Client: What is the target, and where does the binder sit?

Consultant: It is a PadR family transcriptional regulator from Cytophagales, possibly just one domain. The site spans helices, strands and loops, and is rich in lysine and arginine. Structures and outcomes here are all computed, so every binding label is a prediction, not a measurement.

Client: The target sequence is MTTKGNYLGEFEELVLVSVAALMDEAYGVSIMNYIATEAGRDVNISAVHEVLKRLQRKGYLKSRMGGATQERGGRRKRYFNLTVSGRKNLEEAIRTKLQLYKQVPNFSLKLT

The starting design, a 76-residue minibinder and our first parent sequence, is SEAEELMEFYEQVDEAWDLVYDAMEEKGVDVSLPVQLKGGIYYMRLVSSKGEEFTASAESFDEFMEKLKEILESLQ

Predicted complex (target, then binder):
């Protein structure tokens, strides 16, 4: 039952933005590696999949089986992309955080 | 090396989740115990939309994946 808006947990938001940033290359291991490299967080691969499952159930992600790859004997991987609803929810979450940060006295945020 | 073994395990976990994903979407299957390797044995537990639990377990990843496929084929 959903009685309020679709709030993202902190890790859910991190995974969702990582999928967006990876575009058509987002799969379990690539998402895990992206978060390790770009956010400096070593995350458990099954935790990533649990979040992907939750985000898809919320309608924020869709997935497809991709073509075989040569790296591991041609195993097909499941790729994830944001839905329209997922992108809208992510952008609103970011906007909300930025609006709240604007209210923090004597705080300067640099985005570089 | 230890790093190579860990990455191989991550790819195995990825493959197991990828296999289950259609059943989660199409049949209401859920994962109640994610893939783990304990004492040289792979485990994963699924729960059907009717609440029935199924466990795949084996000492090799290939055998584990075959058992997982058998479970998924048996589901409505």

How do they meet?

Consultant: Mostly through the binder's first helix, which lays Y10, V13, W17, Y21 and M24 against the target. Acidic side chains along that helix, and D30 in the following loop, pair with the target's positive charges.

Client: What does E11Q do in that helix?

Consultant: Predicted binding is essentially unchanged, so the parent sequence stays. E11 rests against target V29 and R72 and forms a salt bridge with K77, while the neutral glutamine only grazes V29 and R75. That bridge appears dispensable here.

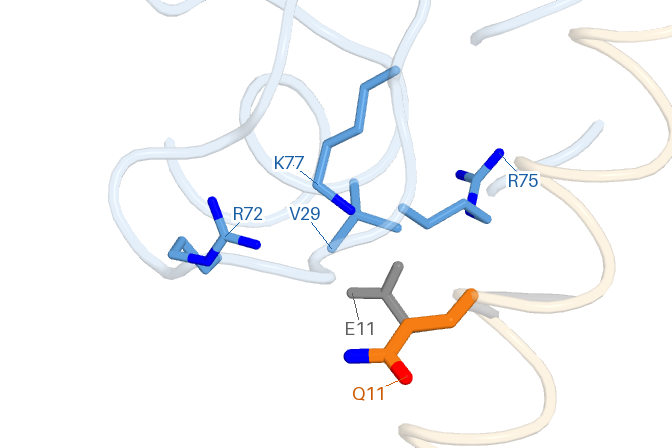
E11Q near target V29, R72, R75 and K77, with the old side chain gray, the new one orange and target residues blue. Throughout, dashed lines are the polar contacts of just the one model drawn; the text goes by what most predictions agree on, which may be fewer bonds.

Client: How about E11R, Y21H, D22F and D30K together?

Consultant: They are predicted to weaken binding sharply. The binder gives up its salt bridges from E11 to target K77, D22 to R78, and D30 to K53 and R57, along with D18's to R75. Histidine keeps contact with R78 but loses the tyrosine's hold on Q56 and F80. Adding positive charge against a basic surface probably hurts, though no substitution is isolated.

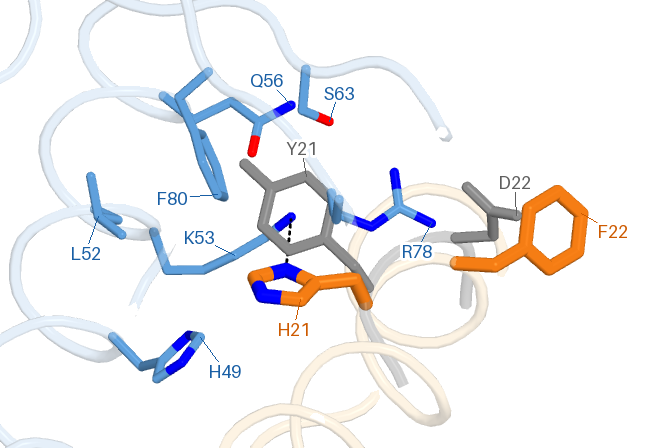
Y21H and D22F with target K53, Q56, R78 and F80.

Client: And D14V, E15Q, D18E and D30E?

Consultant: This design ranks much worse, with no reliable placement on the target. In the parent sequence, D14, E15 and D18 all pair with target R75, and D14 hydrogen-bonds to H49. Removing charges and lengthening the aspartates at 18 and 30 may disrupt a closely fitted network.

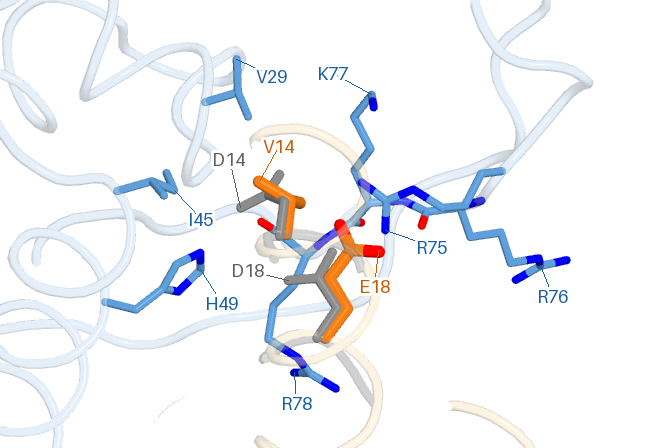
D14V and D18E overlaid on the parent pose, near target H49, R75 and R78.

Client: What about E8D, earlier in the helix?

Consultant: It makes no clear difference to predicted binding and is not kept. E8 only brushes target R72, and the shorter aspartate makes no lasting contact, so little seems to be at stake.

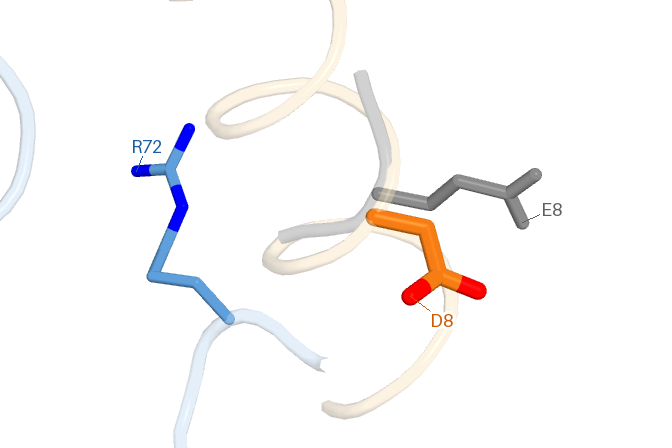
E8D beside target R72.

Client: And M7Q, next door?

Consultant: That is predicted to strengthen binding, and it joins the parent sequence. Methionine and glutamine both just skim target V29 and N33. A polar amide may suit this edge of the interface, but the contacts show no cause.

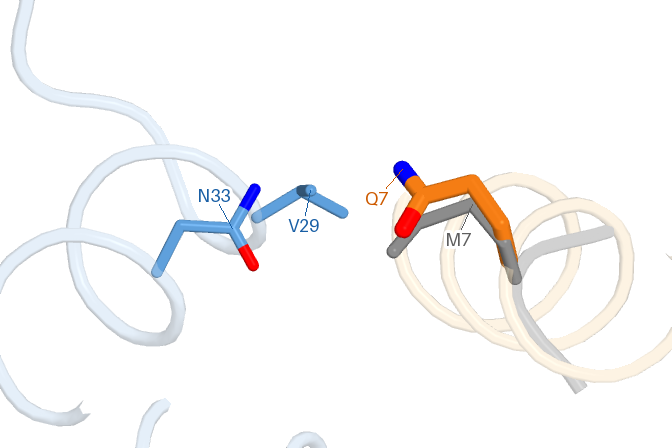
M7Q beside target V29 and N33.

Client: What happens with W17R, in the middle of the helix?

Consultant: Predicted binding is greatly reduced, and the model cannot settle on a bound arrangement. The tryptophan hydrogen-bonds to target S46 and lies across H49 and E50. Arginine could in principle pair with E50, but it probably cannot replace that broad, rigid ring.

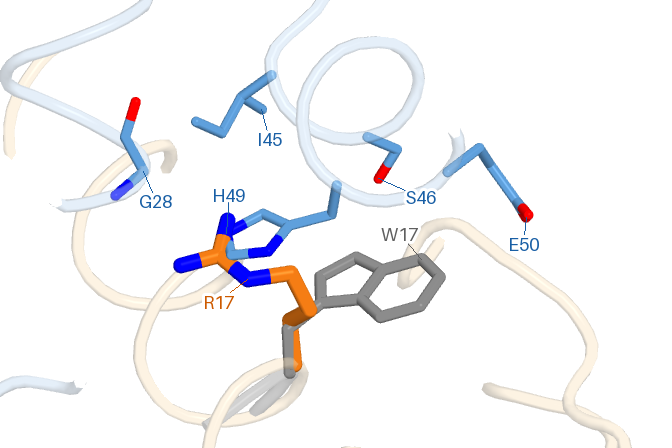
W17R overlaid on the parent pose, near target S46, H49 and E50.

Client: How does L37K fare, in the binder's first strand?

Consultant: It is expected to help, and it is carried forward. Neither leucine nor lysine stays in contact with the target. Elsewhere, binder D18 gains a backbone hydrogen bond to target R78, and Y21 settles against H49 and bonds to its backbone. Any benefit is presumably indirect.

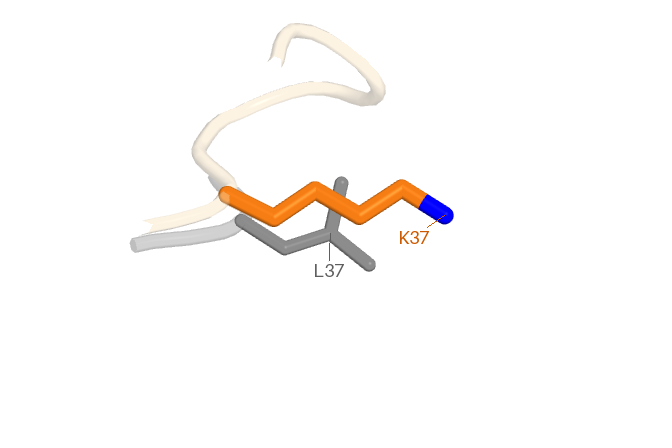
L37K, with no target residue close enough to draw.

Client: What about Y21E, back in the helix?

Consultant: It ranks far worse. The tyrosine hydrogen-bonds to target H49 and nestles among L52, K53, R78 and F80, whereas glutamate touches only R78. Even with basic residues nearby, this spot seems to need a ring that covers nonpolar surface, including the carbon stems of lysine and arginine.

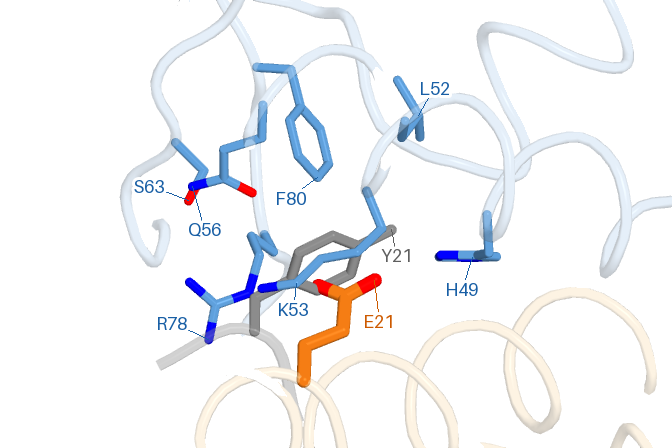
Y21E among target H49, L52, K53, R78 and F80.

Client: Suppose W17Y comes with P34Y, V35F and Q36F in the strand?

Consultant: Predicted binding is reduced. Y17 still lies against target H49 and E50 and gains a hydrogen bond to E50, but loses the one to S46. The new strand aromatics make little or no contact, and binder D18 trades its close fit to target R78 for a salt bridge. The smaller ring may contribute, but the substitutions cannot be separated.

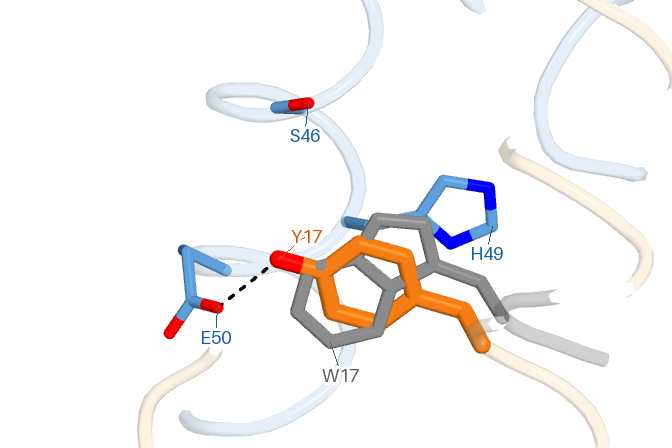
W17Y beside target S46, H49 and E50.

Client: And V13N, E15Q, D30W and V31Y?

Consultant: These are expected to hurt badly, and no dependable complex emerges. In the parent sequence, V13 rests on target I45, E15 leans on R75, V31 grazes K53, and D30 pairs with K53 and R57. A polar group facing I45 and a bulky ring replacing the loop's charge are both plausible causes.

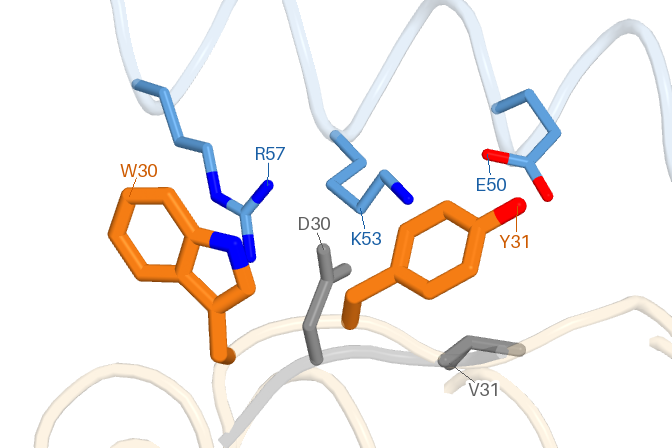
V31Y and D30W overlaid on the parent pose, near target E50, K53 and R57.

Client: What does L6K do, near the start of the helix?

Consultant: Predicted binding stays about level, so the parent sequence keeps L6. Neither side chain engages the target, which probably explains why the added charge is tolerated.

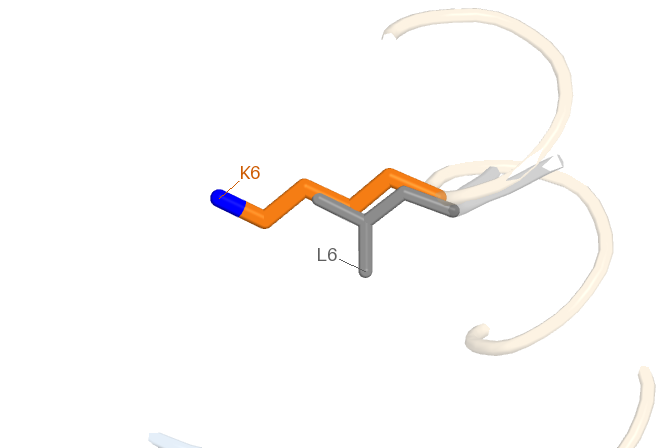
L6K, with no target residue within drawing range.

Client: How about E5L, Y21F, P34Y and S74A?

Consultant: Predicted binding is improved, and all four enter the parent sequence. Phenylalanine gives up the tyrosine's hydrogen bonds to target H49 but stays seated against L52, K53, R78 and F80. Binder E11 gains a hydrogen bond to target Y27. L5, Y34 and A74 sit clear of the target, though this design alone cannot assign the credit.

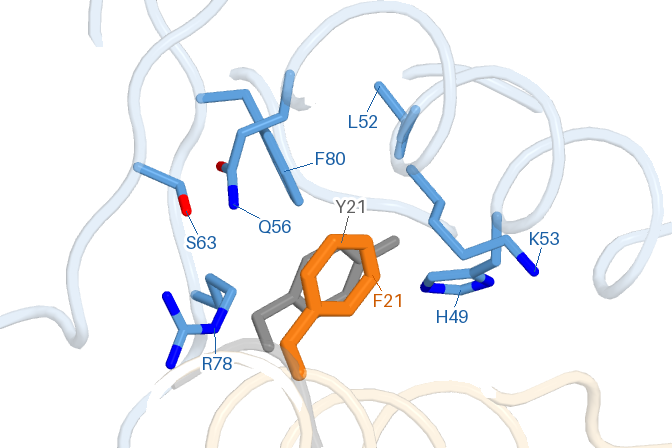
Y21F among target H49, L52, K53, R78 and F80.

Client: What about E15M, F21V, V31K and L33F?

Consultant: The design ranks much worse. M15 still touches target R75, K31 keeps the backbone hydrogen bond to K53, and F33 loses only glancing contacts. Valine at 21, however, reaches just R78, leaving L52, K53 and F80. Losing the ring is a likely cause, although the other substitutions may contribute.

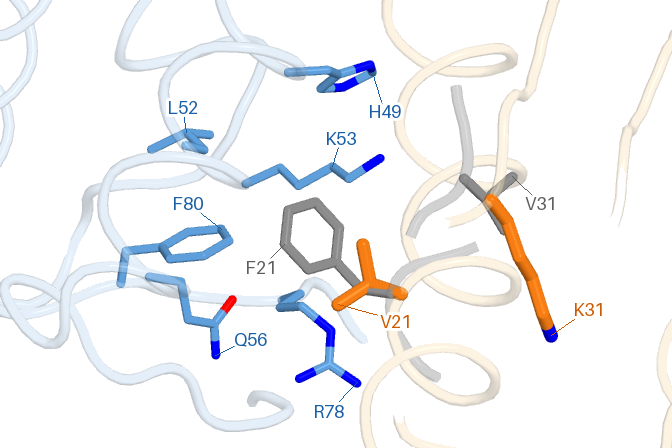
F21V and V31K near target L52, K53, R78 and F80.

Client: And D14A, D18T, V31A and S32Q?

Consultant: They are predicted to weaken binding greatly, leaving the binder's position uncertain. In the parent sequence, D14 and D18 both pair with target R75. D14 also hydrogen-bonds to H49 and the G28 backbone, and D18 to the R78 backbone. On the strand, V31's backbone bonds to target K53, and S32 to E50 and K53. Alanine and threonine cannot form salt bridges, which may account for much of the loss.

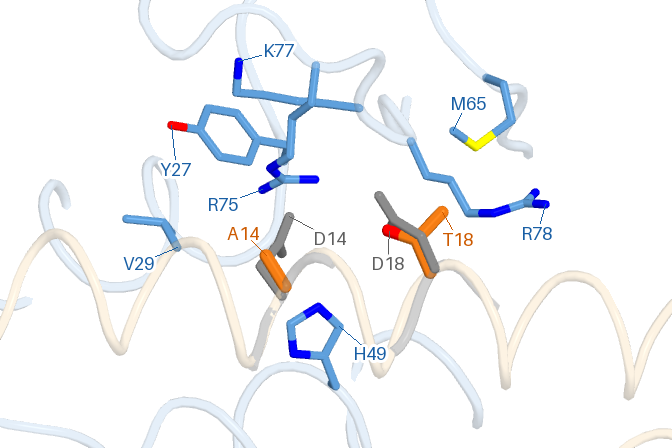
D14A and D18T overlaid on the parent pose, near target Y27, H49, R75 and R78.

Client: What does F21Y do on its own?

Consultant: It ranks worse. The hydroxyl returns, along with hydrogen bonds to target H49, but the ring loses L52, and binder E11 and D14 no longer rest against target Y27. This isolates a predicted preference for phenylalanine in this background, perhaps because the hydroxyl shifts how the helix sits. Extra hydrogen bonds need not mean a better fit.

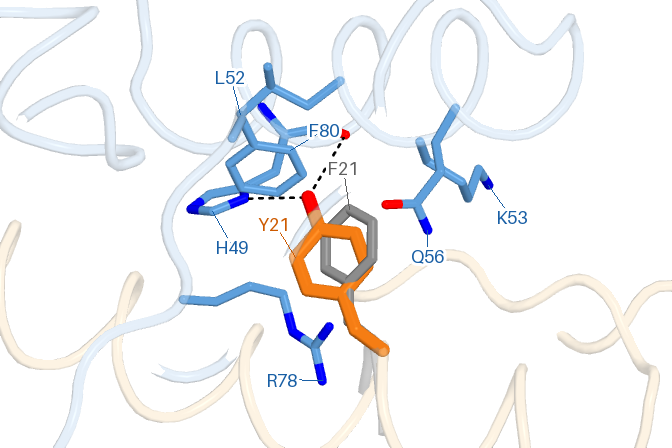
F21Y among target H49, L52, K53, R78 and F80.

Client: How do E11N, E15K, D18E and E25R fare?

Consultant: Predicted binding is severely reduced, with no trustworthy bound structure. In the parent sequence, E11 and D18 pair with target R75, E15 lies against it, and E25 pairs with R78. Bringing lysine and arginine toward those arginines probably turns attraction into repulsion.

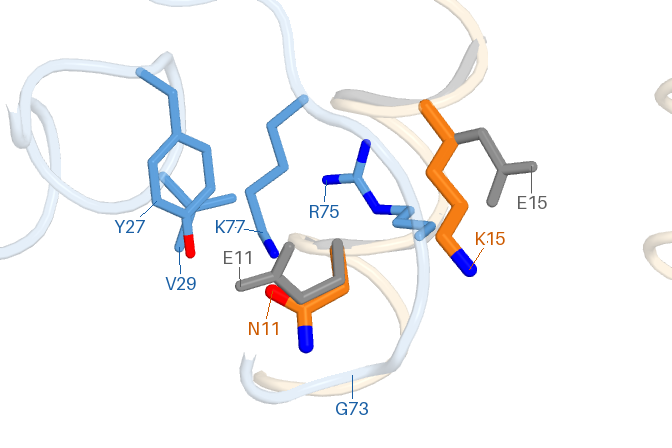
E11N and E15K overlaid on the parent pose, near target Y27, R75 and K77.

Client: And E11R, E15P, V31A and S32E?

Consultant: That combination is expected to hurt a great deal. R11 loses the glutamate's bonds to target Y27 and R75 and only brushes V29. E32 puts negative charge beside target E50, where serine makes a hydrogen bond. A31 keeps its backbone bond and P15 still touches R75, though proline can distort a helix. The whole binder shifts, and V13 leaves target I45, so several faults may combine.

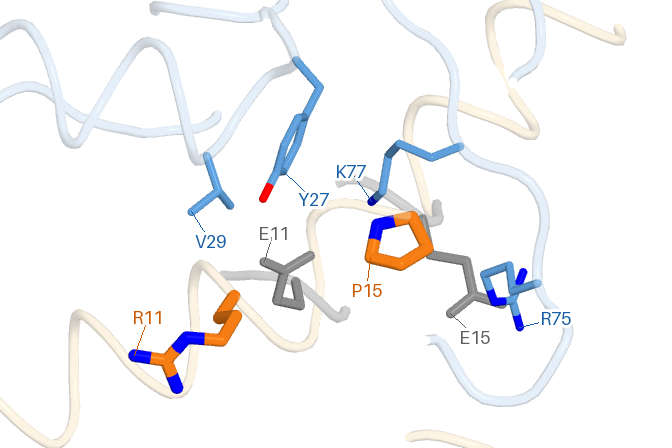
E11R and E15P near target Y27, V29, R75 and K77.

Client: What about A3E, F21Y, K37L and A74S?

Consultant: These are predicted to weaken binding. Positions 3, 37 and 74 stay out of contact. Y21 again bonds to target H49 and loses L52, while binder E11 and D14 slip off target Y27. That resembles F21Y alone, though the other substitutions may matter too.

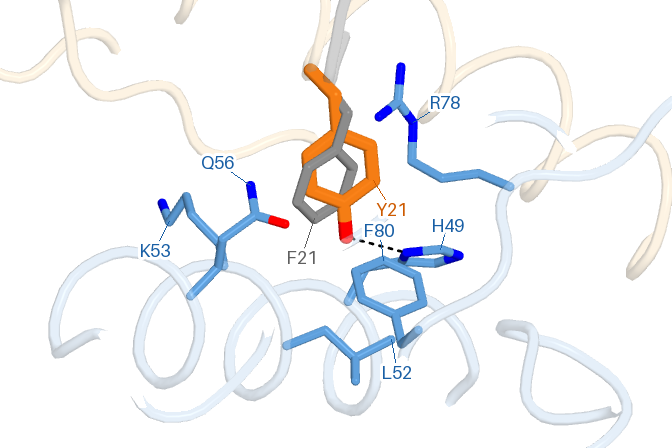
F21Y with target H49, L52, K53, R78 and F80.

Client: Which design is best overall?

Consultant: The one carrying E5L, M7Q, Y21F, P34Y, L37K and S74A, which ranks far better than the start and has a confidently predicted interface. Its sequence is SEAELLQEFYEQVDEAWDLVFDAMEEKGVDVSLYVQKKGGIYYMRLVSSKGEEFTASAESFDEFMEKLKEILEALQ

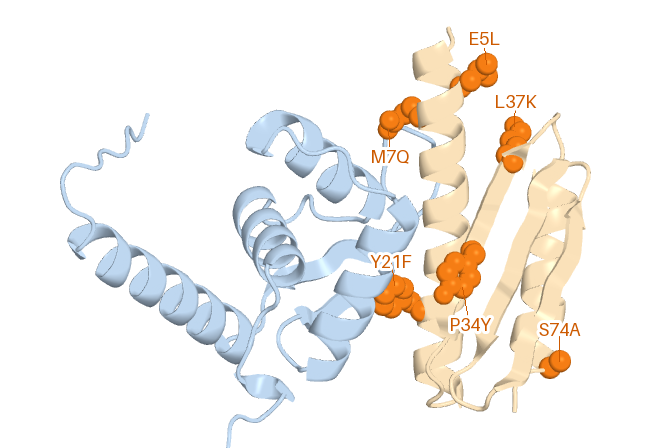
The final complex, with the target pale blue, the binder pale orange and side chains that differ from the start as orange spheres.

Client: So what does this target want from a binder?

Consultant: The predictions favor a helix combining large rings with well-placed acids. Single substitutions give the clearest evidence: tryptophan at binder position 17, over target S46, H49 and E50, and phenylalanine at 21, against L52, K53, R78 and F80. Binder Y10, V13 and M24 supply further packing.

The modeled interface also relies on E11, D14 and D18 around target R75, D22 and E25 at R78, and D30 at K53 and R57, with a small polar S32 beside E50. Support for these comes from contacts and grouped substitutions, so their individual weights are uncertain, and E11Q is tolerated in the starting design. Q7 and K37 are favored despite little or no direct contact.

The predictions argue against small or charged residues in place of the rings, positive charge facing the target's arginines and lysines, an acid beside target E50, and combinations that strip out the binder's D14 and D18.